Tuning a nanobody against an Aha1-like domain

The target is an Activator of Hsp90 ATPase homologue 1/2-like C-terminal domain-containing protein, or possibly one domain of it. Its site combines helices bearing aromatic and charged side chains with loops rich in glycine, tyrosine and acidic residues. All binding effects here are estimated from computed structures, and none has been checked by experiment.

Target sequence: MKTKTIRQSATFKAVPHDVYEALMDSKKHGQFTGGEADISREVGGRFTAYDGYIEGVNLELVPDNKIVQSWRGSDWPEGHYSRATFSLEKTPSGTRLTFTQTGVPEEFYADISRGWRDYYWGPMKEVLQK

Starting nanobody: QVQLQESGGGLVQAGGSLRLSCTTSGFYWEILRLSWFRQAPGEEREFVGEISKVKGDTRYADSVKGRFTISRDNAKNTFYLQMNSLKTEDTAVYYCARRVPRAYSDPLSGFDPWGQGTQVTVSS

Predicted starting complex, target first:
């Protein structure tokens, strides 16, 4: 199967800790996406998000700085995972998030890429503004 | 762009059964929850029930609980409303509607889009 890499960035008017917590705290994650999330805080721990559409495992966690997860949608080929990396950098006005997702099935690439912008970065900016 | 289209409406006698379909388009994850509503002439739209696309969890209005069942076939991008033990009070135009994902936790969250509706008429 062919795969593609998503590469995106977003900026937030919040410190890296607040951005990290929005992504890693089950309640905060669920509130900005509108779908339930259940997220382990441990490396090797499992997570689900977006009412169970998304699931995977935390592969690397550096508090307030980096999250690496195996990541799949429930409609992807069985057993196939991508690797999602969220990198947070403190800036004078807040945080820059750099996002890379490797191994995205080509047929889902456009959908998933728009989903990050419309259902993650956009809503995150709204809730993290102040 | 998400689109919804209902089908399966018609005329049925009281006590009978009818199955409605809601065919969907758009990205899979853009529909987390799909709801059914109905509207009788001169009345406001009334919530009937809702299903979670991924988990399949359902909830129903008290007026239809035990008689109506919502299901989905994710491979066909279709949701169903099975209506059993129909009463004349069930006569209405039935709509499917997507609950707006980013407003899921808001109890006043809106629905967009809506289907065009399908008429169900229950005769005595």
């Amino acid at each position: 199967m062919k795969t593609k890499t998503i590469r995106q960035s977003a900026t937030f008017k919040a410190v890296p800790h607040d951005v990290y917590e929005a992504l890693m705290d089950s309640k905060k994650h669920g509130q900005f996406t509108g779908g339930e999330a259940d997220i382990s805080r441990e490396v090797g721990g499992r997570f689900t998000a977006y009412d169970g559409y998304i699931e995977g495992v935390n592969l690397e966690l550096v508090p307030d700085n980096k999250i690496v997860q195996s990541w799949r949608g429930s409609d992807w080929p069985e057993g196939h995972y991508s690797r999602a990396t969220f990198s947070l950098e403190k800036t004078p006005s807040g945080t820059r998030l750099t996002f890379t997702q490797t191994g995205v099935p080509e047929e889902f690439y456009a959908d998933i890429s728009r989903g990050w912008r419309d259902y993650y970065w956009g809503p995150m900016k709204e809730v993290l503004q102040k | 762009q998400v689109q919804l289209q209902e089908s399966g409406g018609g005329l049925v006698q009281a006590g009978g059964s009818l199955r409605l379909s809601c065919t969907t388009s758009g990205f899979y994850w853009e529909i987390l929850r799909l709801s059914w509503f109905r509207q009788a002439p001169g009345e406001e739209r009334e919530f009937v029930g809702e299903i979670s696309k991924v988990k399949g969890d359902t909830r129903y209005a008290d007026s239809v609980k035990g008689r109506f069942t919502i299901s989905r076939d994710n491979a066909k991008n279709t949701f169903y409303l099975q209506m059993n033990s129909l009463k004349t009070e069930d006569t209405a135009v039935y709509y499917c509607a997507r609950r707006v994902p980013r407003a899921y936790s808001d109890p006043l969250s809106g629905f967009d889009p809506w289907g065009q509706g399908t008429q169900v008429t229950v005769s005595s």

Numbering is sequential along each chain, with no antibody scheme. At the start, the binder's CDR1 puts F27 against target D111 and R114, Y28 against target Y53 and D75, and W29 among target Y50, Y53, D111, G115 and Y119. Binder R33 and K55 form salt bridges with target D51 and E36, respectively. Each candidate is made from the running best and compared with it.

The first candidate carries P101→L in CDR3 and is predicted to bind more tightly. The proline rests on target Y119, whereas the leucine lies against target G34 and D51. A longer nonpolar side chain probably covers these loops better, since glycine leaves its backbone open to close approach. L101 is carried forward.

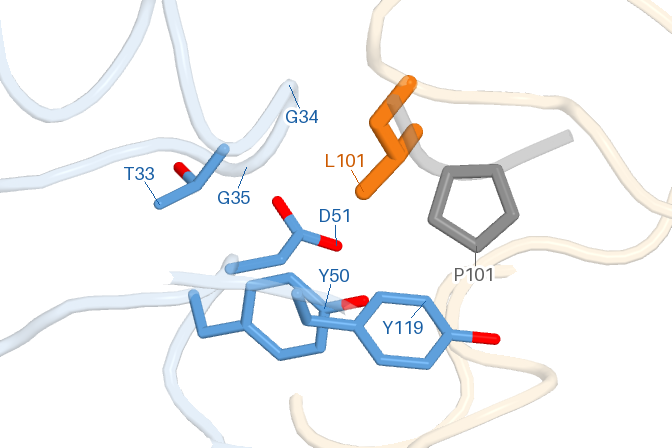
P101→L is shown with the old side chain in gray, the new one in orange, and target residues including G34, D51 and Y119 in blue. These views use one predicted model apiece and draw its polar contacts as dashes; a bond that most other predictions lack is treated as absent in the text.

L32→I, in CDR1, is expected to hurt. Leucine touches target Y50 and Y53, while isoleucine keeps Y50 and exchanges Y53 for D51. Trading an aromatic neighbor for a charged one may be a poor bargain for a hydrophobic side chain. The leucine stays.

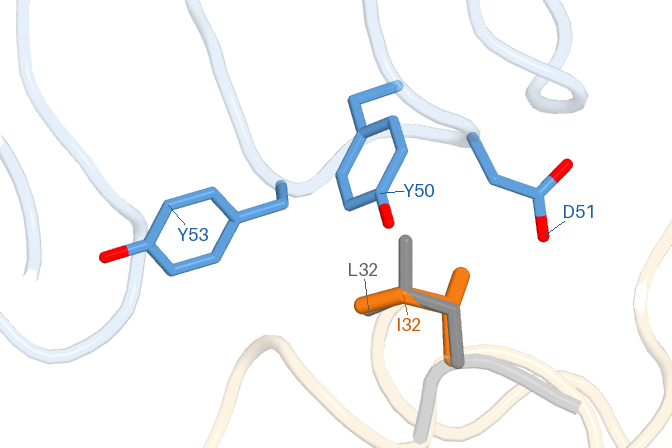
Binder L32→I is shown beside target Y50, D51 and Y53.

Combining L32→I with Y104→T in CDR3 is predicted to be deleterious. Isoleucine again swaps target Y53 for D51, and threonine loses the tyrosine's glancing contact with target Q31. Binder S52 gains a hydrogen bond to target D51 and binder V54 reaches target Y53, apparently without compensating. Neither mutation is kept.

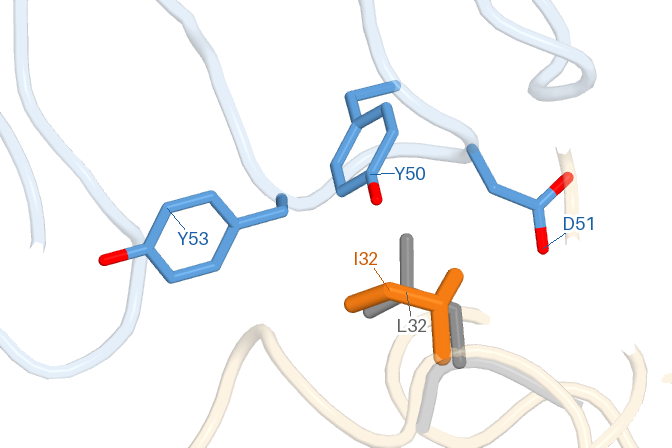
The L32→I mutation of this pair appears with target Y50, D51 and Y53.

Y28→I in CDR1 with L108→P in CDR3 is predicted to be neutral. Isoleucine holds on to target Y53 but gives up D75, and binder position 108 has no lasting contact in either form. Binder W29 moves from target D111 to I112, and binder V54 picks up target Y53. The gains and losses may cancel, and the running best is unchanged.

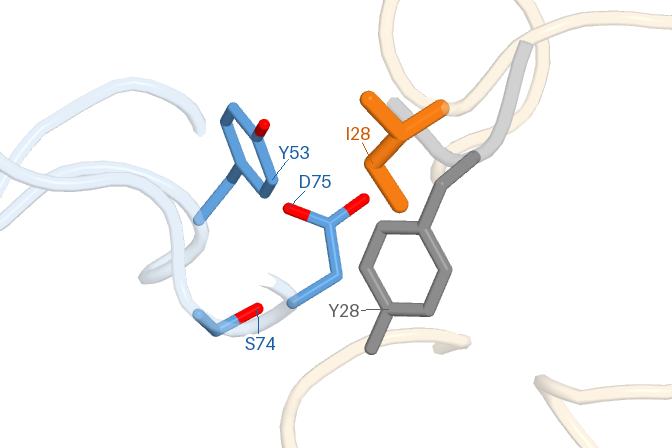
Binder Y28→I is drawn with target Y53, S74 and D75.

With S52→R in CDR2, the nanobody is predicted to bind more tightly. Serine only grazes target D51, but arginine forms salt bridges with both E36 and D51. Its reach and positive charge seem well matched to this acidic pair. Binder Y28 also gains contact with target S74, and R52 joins L101 in the running best.

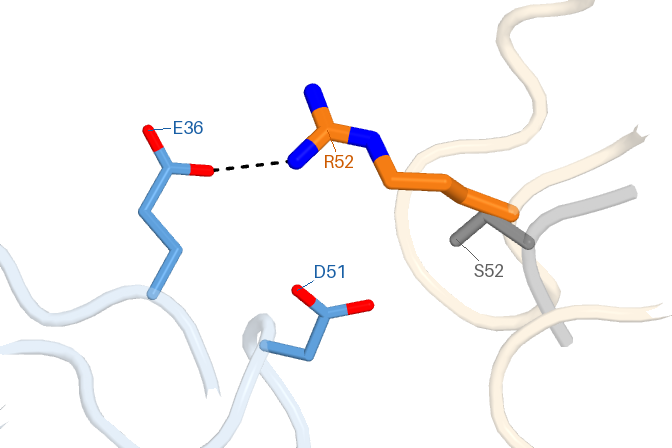
Binder S52→R is shown with target E36 and D51.

The CDR3 pair L101→I and A103→P is expected to hurt. Isoleucine retains the leucine's current partners, target G34 and Y50, and adds a hydrogen bond between its backbone and that of G34. Alanine brushes target Q31 and G34, and proline only Q31. These contacts don't explain the loss, though both new residues could restrict the loop's shape. The pair is dropped.

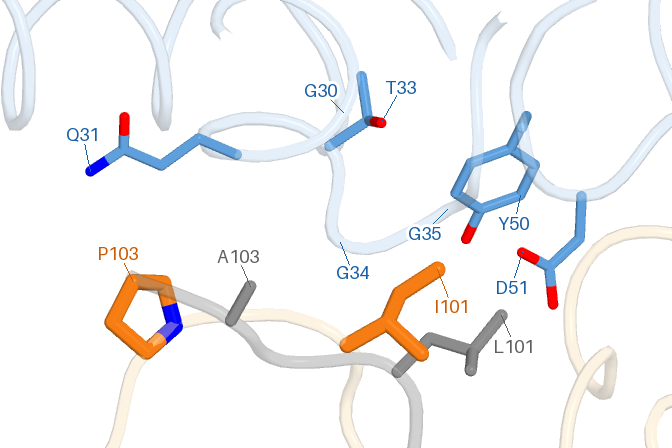
Binder L101→I and A103→P appear near target Q31, G34 and Y50.

A candidate with V54→R and K55→T in CDR2 is predicted to bind much more weakly. In the running best, valine sits against target G52 and lysine pairs with target E36. The mutant cannot be placed reliably, so its contacts are unknown. Crowding at the glycine and loss of the salt bridge are both plausible causes, and neither mutation is retained.

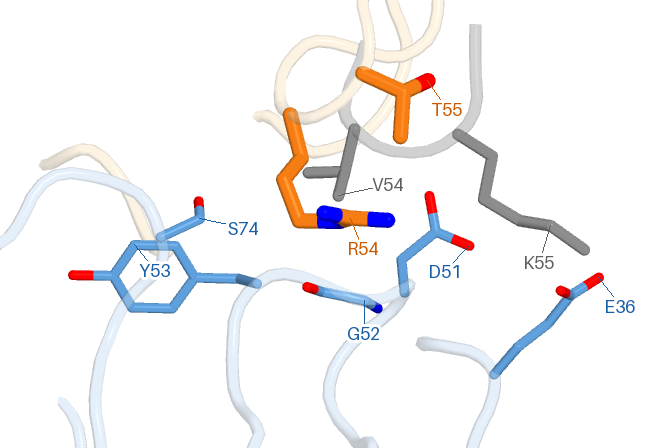
Binder V54→R and K55→T are shown with target E36, D51 and G52.

Y28→I together with A103→S is predicted to be deleterious. The tyrosine spans target Y53, S74 and D75, whereas isoleucine reaches only D75. Serine loses the alanine's faint contacts with target Q31 and G34. The missing ring is the more visible change, but this candidate alone cannot assign the blame. The running best stands.

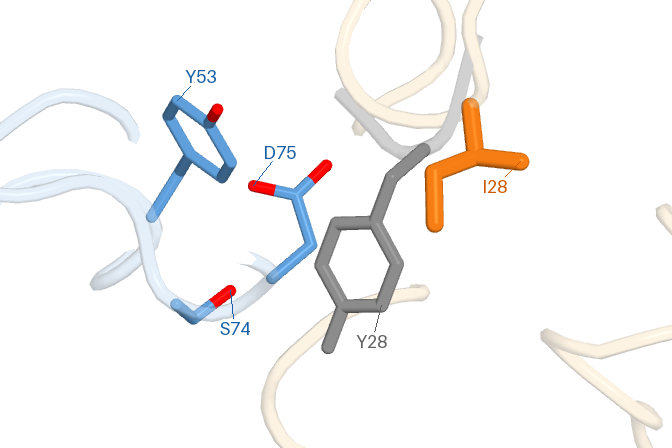
The Y28→I mutation is shown against target Y53, S74 and D75.

L32→R is expected to hurt badly. The leucine now lies against target Y50 and D51, and with arginine no dependable binding arrangement emerges. A nearby aspartate might seem inviting, but a long, charged side chain probably fits poorly where a compact hydrophobic one meets the tyrosine. The mutation is discarded.

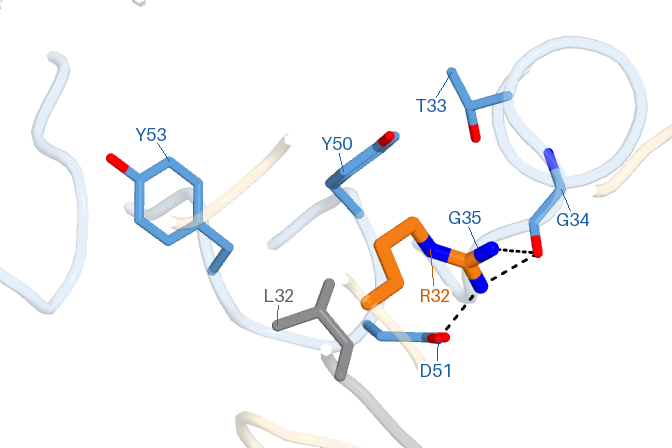
Binder L32→R is drawn near target Y50, D51 and Y53.

On its own, A103→S is predicted to be neutral. Light contact with target Q31 and G34 gives way to equally light contact with P123, as might be expected at the rim of an interface. This points to Y28→I as the likely liability when the two were paired on this same background. Alanine remains in the running best.

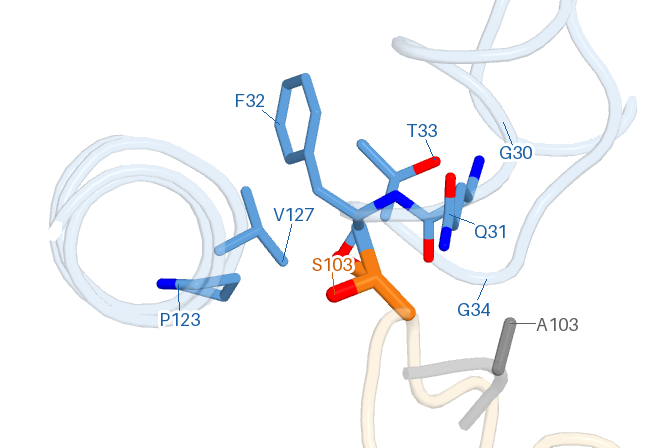
Binder A103→S appears with target residues including Q31, G34 and P123.

R52→P is predicted to be strongly deleterious. Arginine bridges target E36 and D51, while the proline variant has no trustworthy modeled position on the target. Proline removes the charge and may also distort the CDR2 backbone, so the damage could go beyond the salt bridges. R52 is retained.

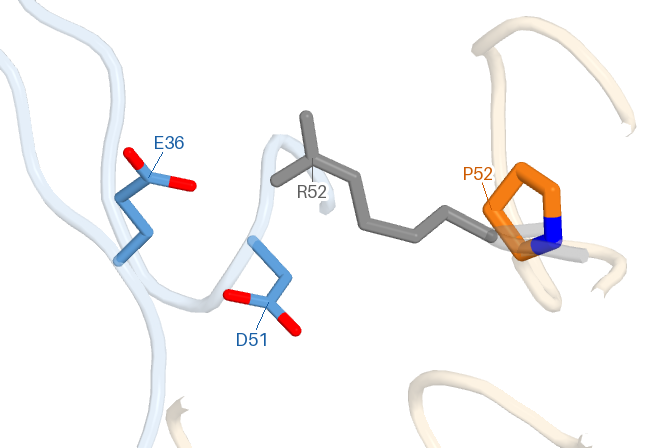
Binder R52→P is shown beside target E36 and D51.

Making F27→E and W29→F in CDR1 gives a candidate predicted to bind more weakly. Binder F27 leans on target D111, and the glutamate puts a like charge beside that aspartate, although it also pairs with target R114. Phenylalanine at 29 keeps target Y50 and Y53 but loses the tryptophan's contacts with D111, G115 and Y119. Binder Y28 also comes away from target Y53, S74 and D75. Repulsion, the smaller ring or both may unseat the loop, and neither mutation is kept.

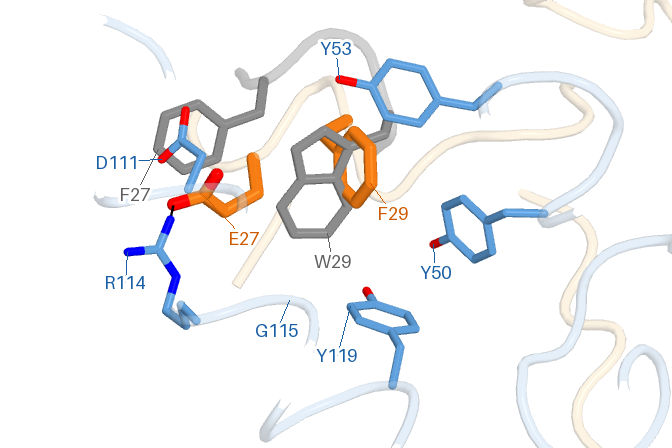
Binder F27→E and W29→F are drawn with target Y50, Y53, D111, R114, G115 and Y119.

L32→I, now on the background containing R52, is predicted to be neutral. Here both isomers touch target Y50 and D51, while binder V54 gains target Y53 and binder Y28 loses target S74. This leucine has no contact with target Y53 to surrender, which may be why the swap costs less than before. The running best does not change.

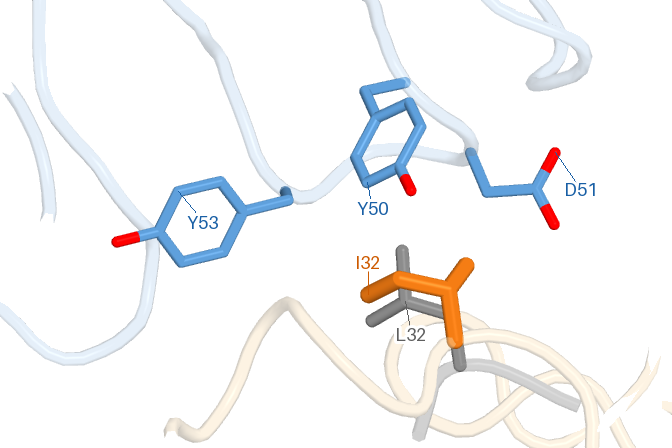
Binder L32→I is shown among target Y50, D51 and Y53.

With L101→S in CDR3, the nanobody is predicted to bind far more weakly. Leucine covers target G34 and Y50, whereas serine only skims F32, T33 and G34, and the binder shifts on the target. Binder R33 gains a hydrogen bond to the backbone of target G34 and binder V54 reaches target Y53, while binder Y28 loses target S74. A small polar side chain probably lacks the nonpolar bulk that seats CDR3 here. L101 stays.

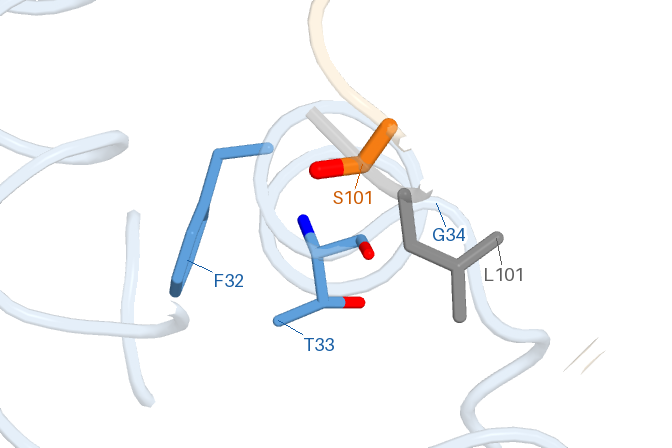
Binder L101→S is shown with target F32, T33 and G34, with the old binder overlaid on the new pose.

L32→I plus K53→R in CDR2 is predicted to be beneficial. Position 32 still meets target Y50 and D51, and neither lysine nor arginine at binder position 53 holds a lasting contact. The gains lie elsewhere: binder F27 reaches target F108, binder Y28 adds a backbone hydrogen bond to target D75, and binder W29 touches target R114. Since L32→I alone is predicted to be neutral on this background, K53→R appears to make the difference, perhaps indirectly through loop positioning. Both are carried forward.

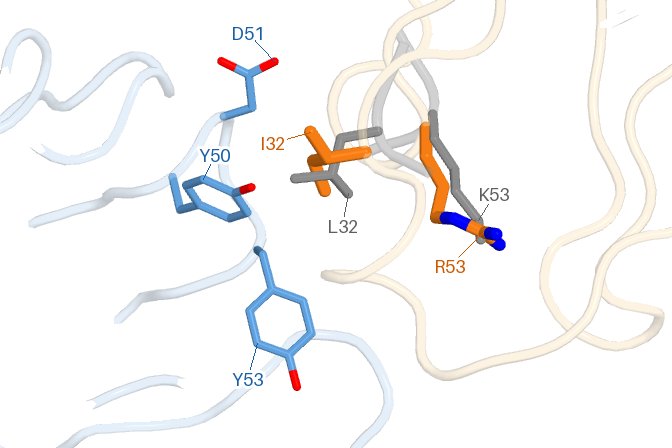
The candidate with L32→I and K53→R is shown with target Y50, D51 and Y53.

V100→K with A103→S, both in CDR3, is expected to help. Neither position engages the target consistently, before or after. Binder W29, however, leaves target D111 and R114 for I54, W71 and I112, while binder V54 loses target S74. The indole seems to settle into more hydrophobic surroundings, which would suit it. The contacts don't reveal how the mutations cause this or which matters more. Both enter the running best.

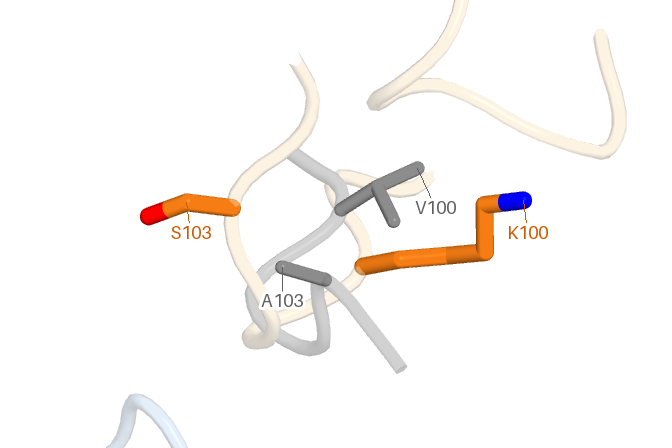
Binder V100→K and A103→S are shown with no target residue close enough to draw.

The CDR1 pair Y28→F and I32→L is predicted to be deleterious. Phenylalanine keeps target Y53 and D75 but loses S74 and the backbone hydrogen bond to D75. Leucine keeps target Y50 and Y53 but drops D51. Binder F27 also leaves target F108, and binder W29 withdraws from target I54 and W71. These conservative changes may loosen the whole loop, though their shares cannot be separated. Neither is kept.

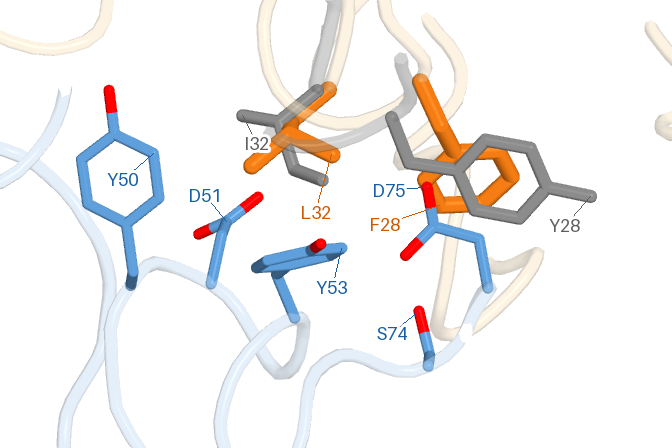
Binder Y28→F and I32→L appear with target Y50, D51, Y53, S74 and D75.

R102→H, in CDR3, is expected to hurt. Arginine donates a hydrogen bond to the backbone of target F32, lies along P123 and forms a salt bridge with E126. Histidine, shorter and mostly uncharged, only brushes target F32, T33 and Y119. Binder W29 also loses target I54, W71 and I112, suggesting that the arginine helps hold CDR1 in place as well. R102 is retained.

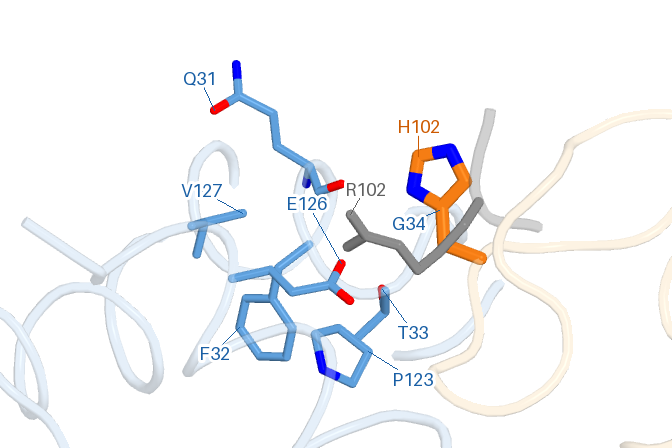
Binder R102→H is drawn with target residues including F32, P123 and E126.

The overall best carries L32→I, S52→R, K53→R, V100→K, P101→L and A103→S. It is predicted to bind far more tightly than the starting nanobody, and its interface is modeled with confidence.

Final nanobody: QVQLQESGGGLVQAGGSLRLSCTTSGFYWEIIRLSWFRQAPGEEREFVGEIRRVKGDTRYADSVKGRFTISRDNAKNTFYLQMNSLKTEDTAVYYCARRKLRSYSDPLSGFDPWGQGTQVTVSS

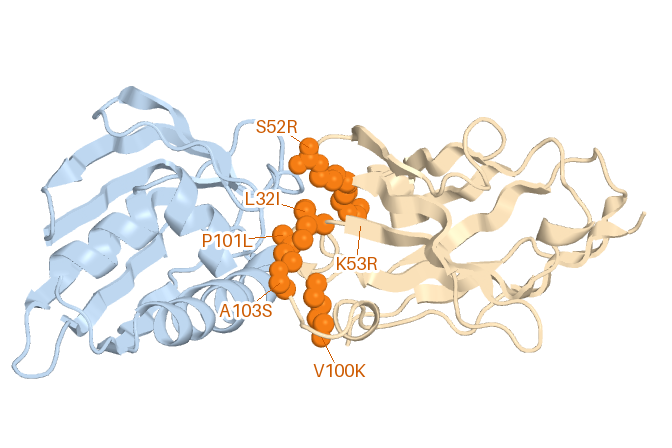
The whole final complex is shown with the target in pale blue, the binder in pale orange, and the side chains that differ from the start as orange spheres.

Against this target, the predictions favor an aromatic CDR1 flanked by positive charges. Binder W29 is the center, enclosed by target Y50, Y53, I54, W71, I112, G115, W116, Y119 and Y120, with binder F27 on target F108 and D111 and binder Y28 across target Y53, S74 and D75. Binder R33, R52 and K55 meet the acidic pair of target E36 and D51, and binder R102 reaches target E126. Aliphatic side chains are favored beside target Y50: leucine at binder 101, and leucine or isoleucine at binder 32 depending on the background. Binder positions 53, 100 and 103 seem to matter indirectly, if at all.

The predictions argue against arginine at binder 32, proline at 52, serine at 101 and histidine at 102. On evidence from paired mutations only, they also disfavor an acid at 27 with a smaller ring at 29, and a bulky charge at 54 with loss of the lysine at 55.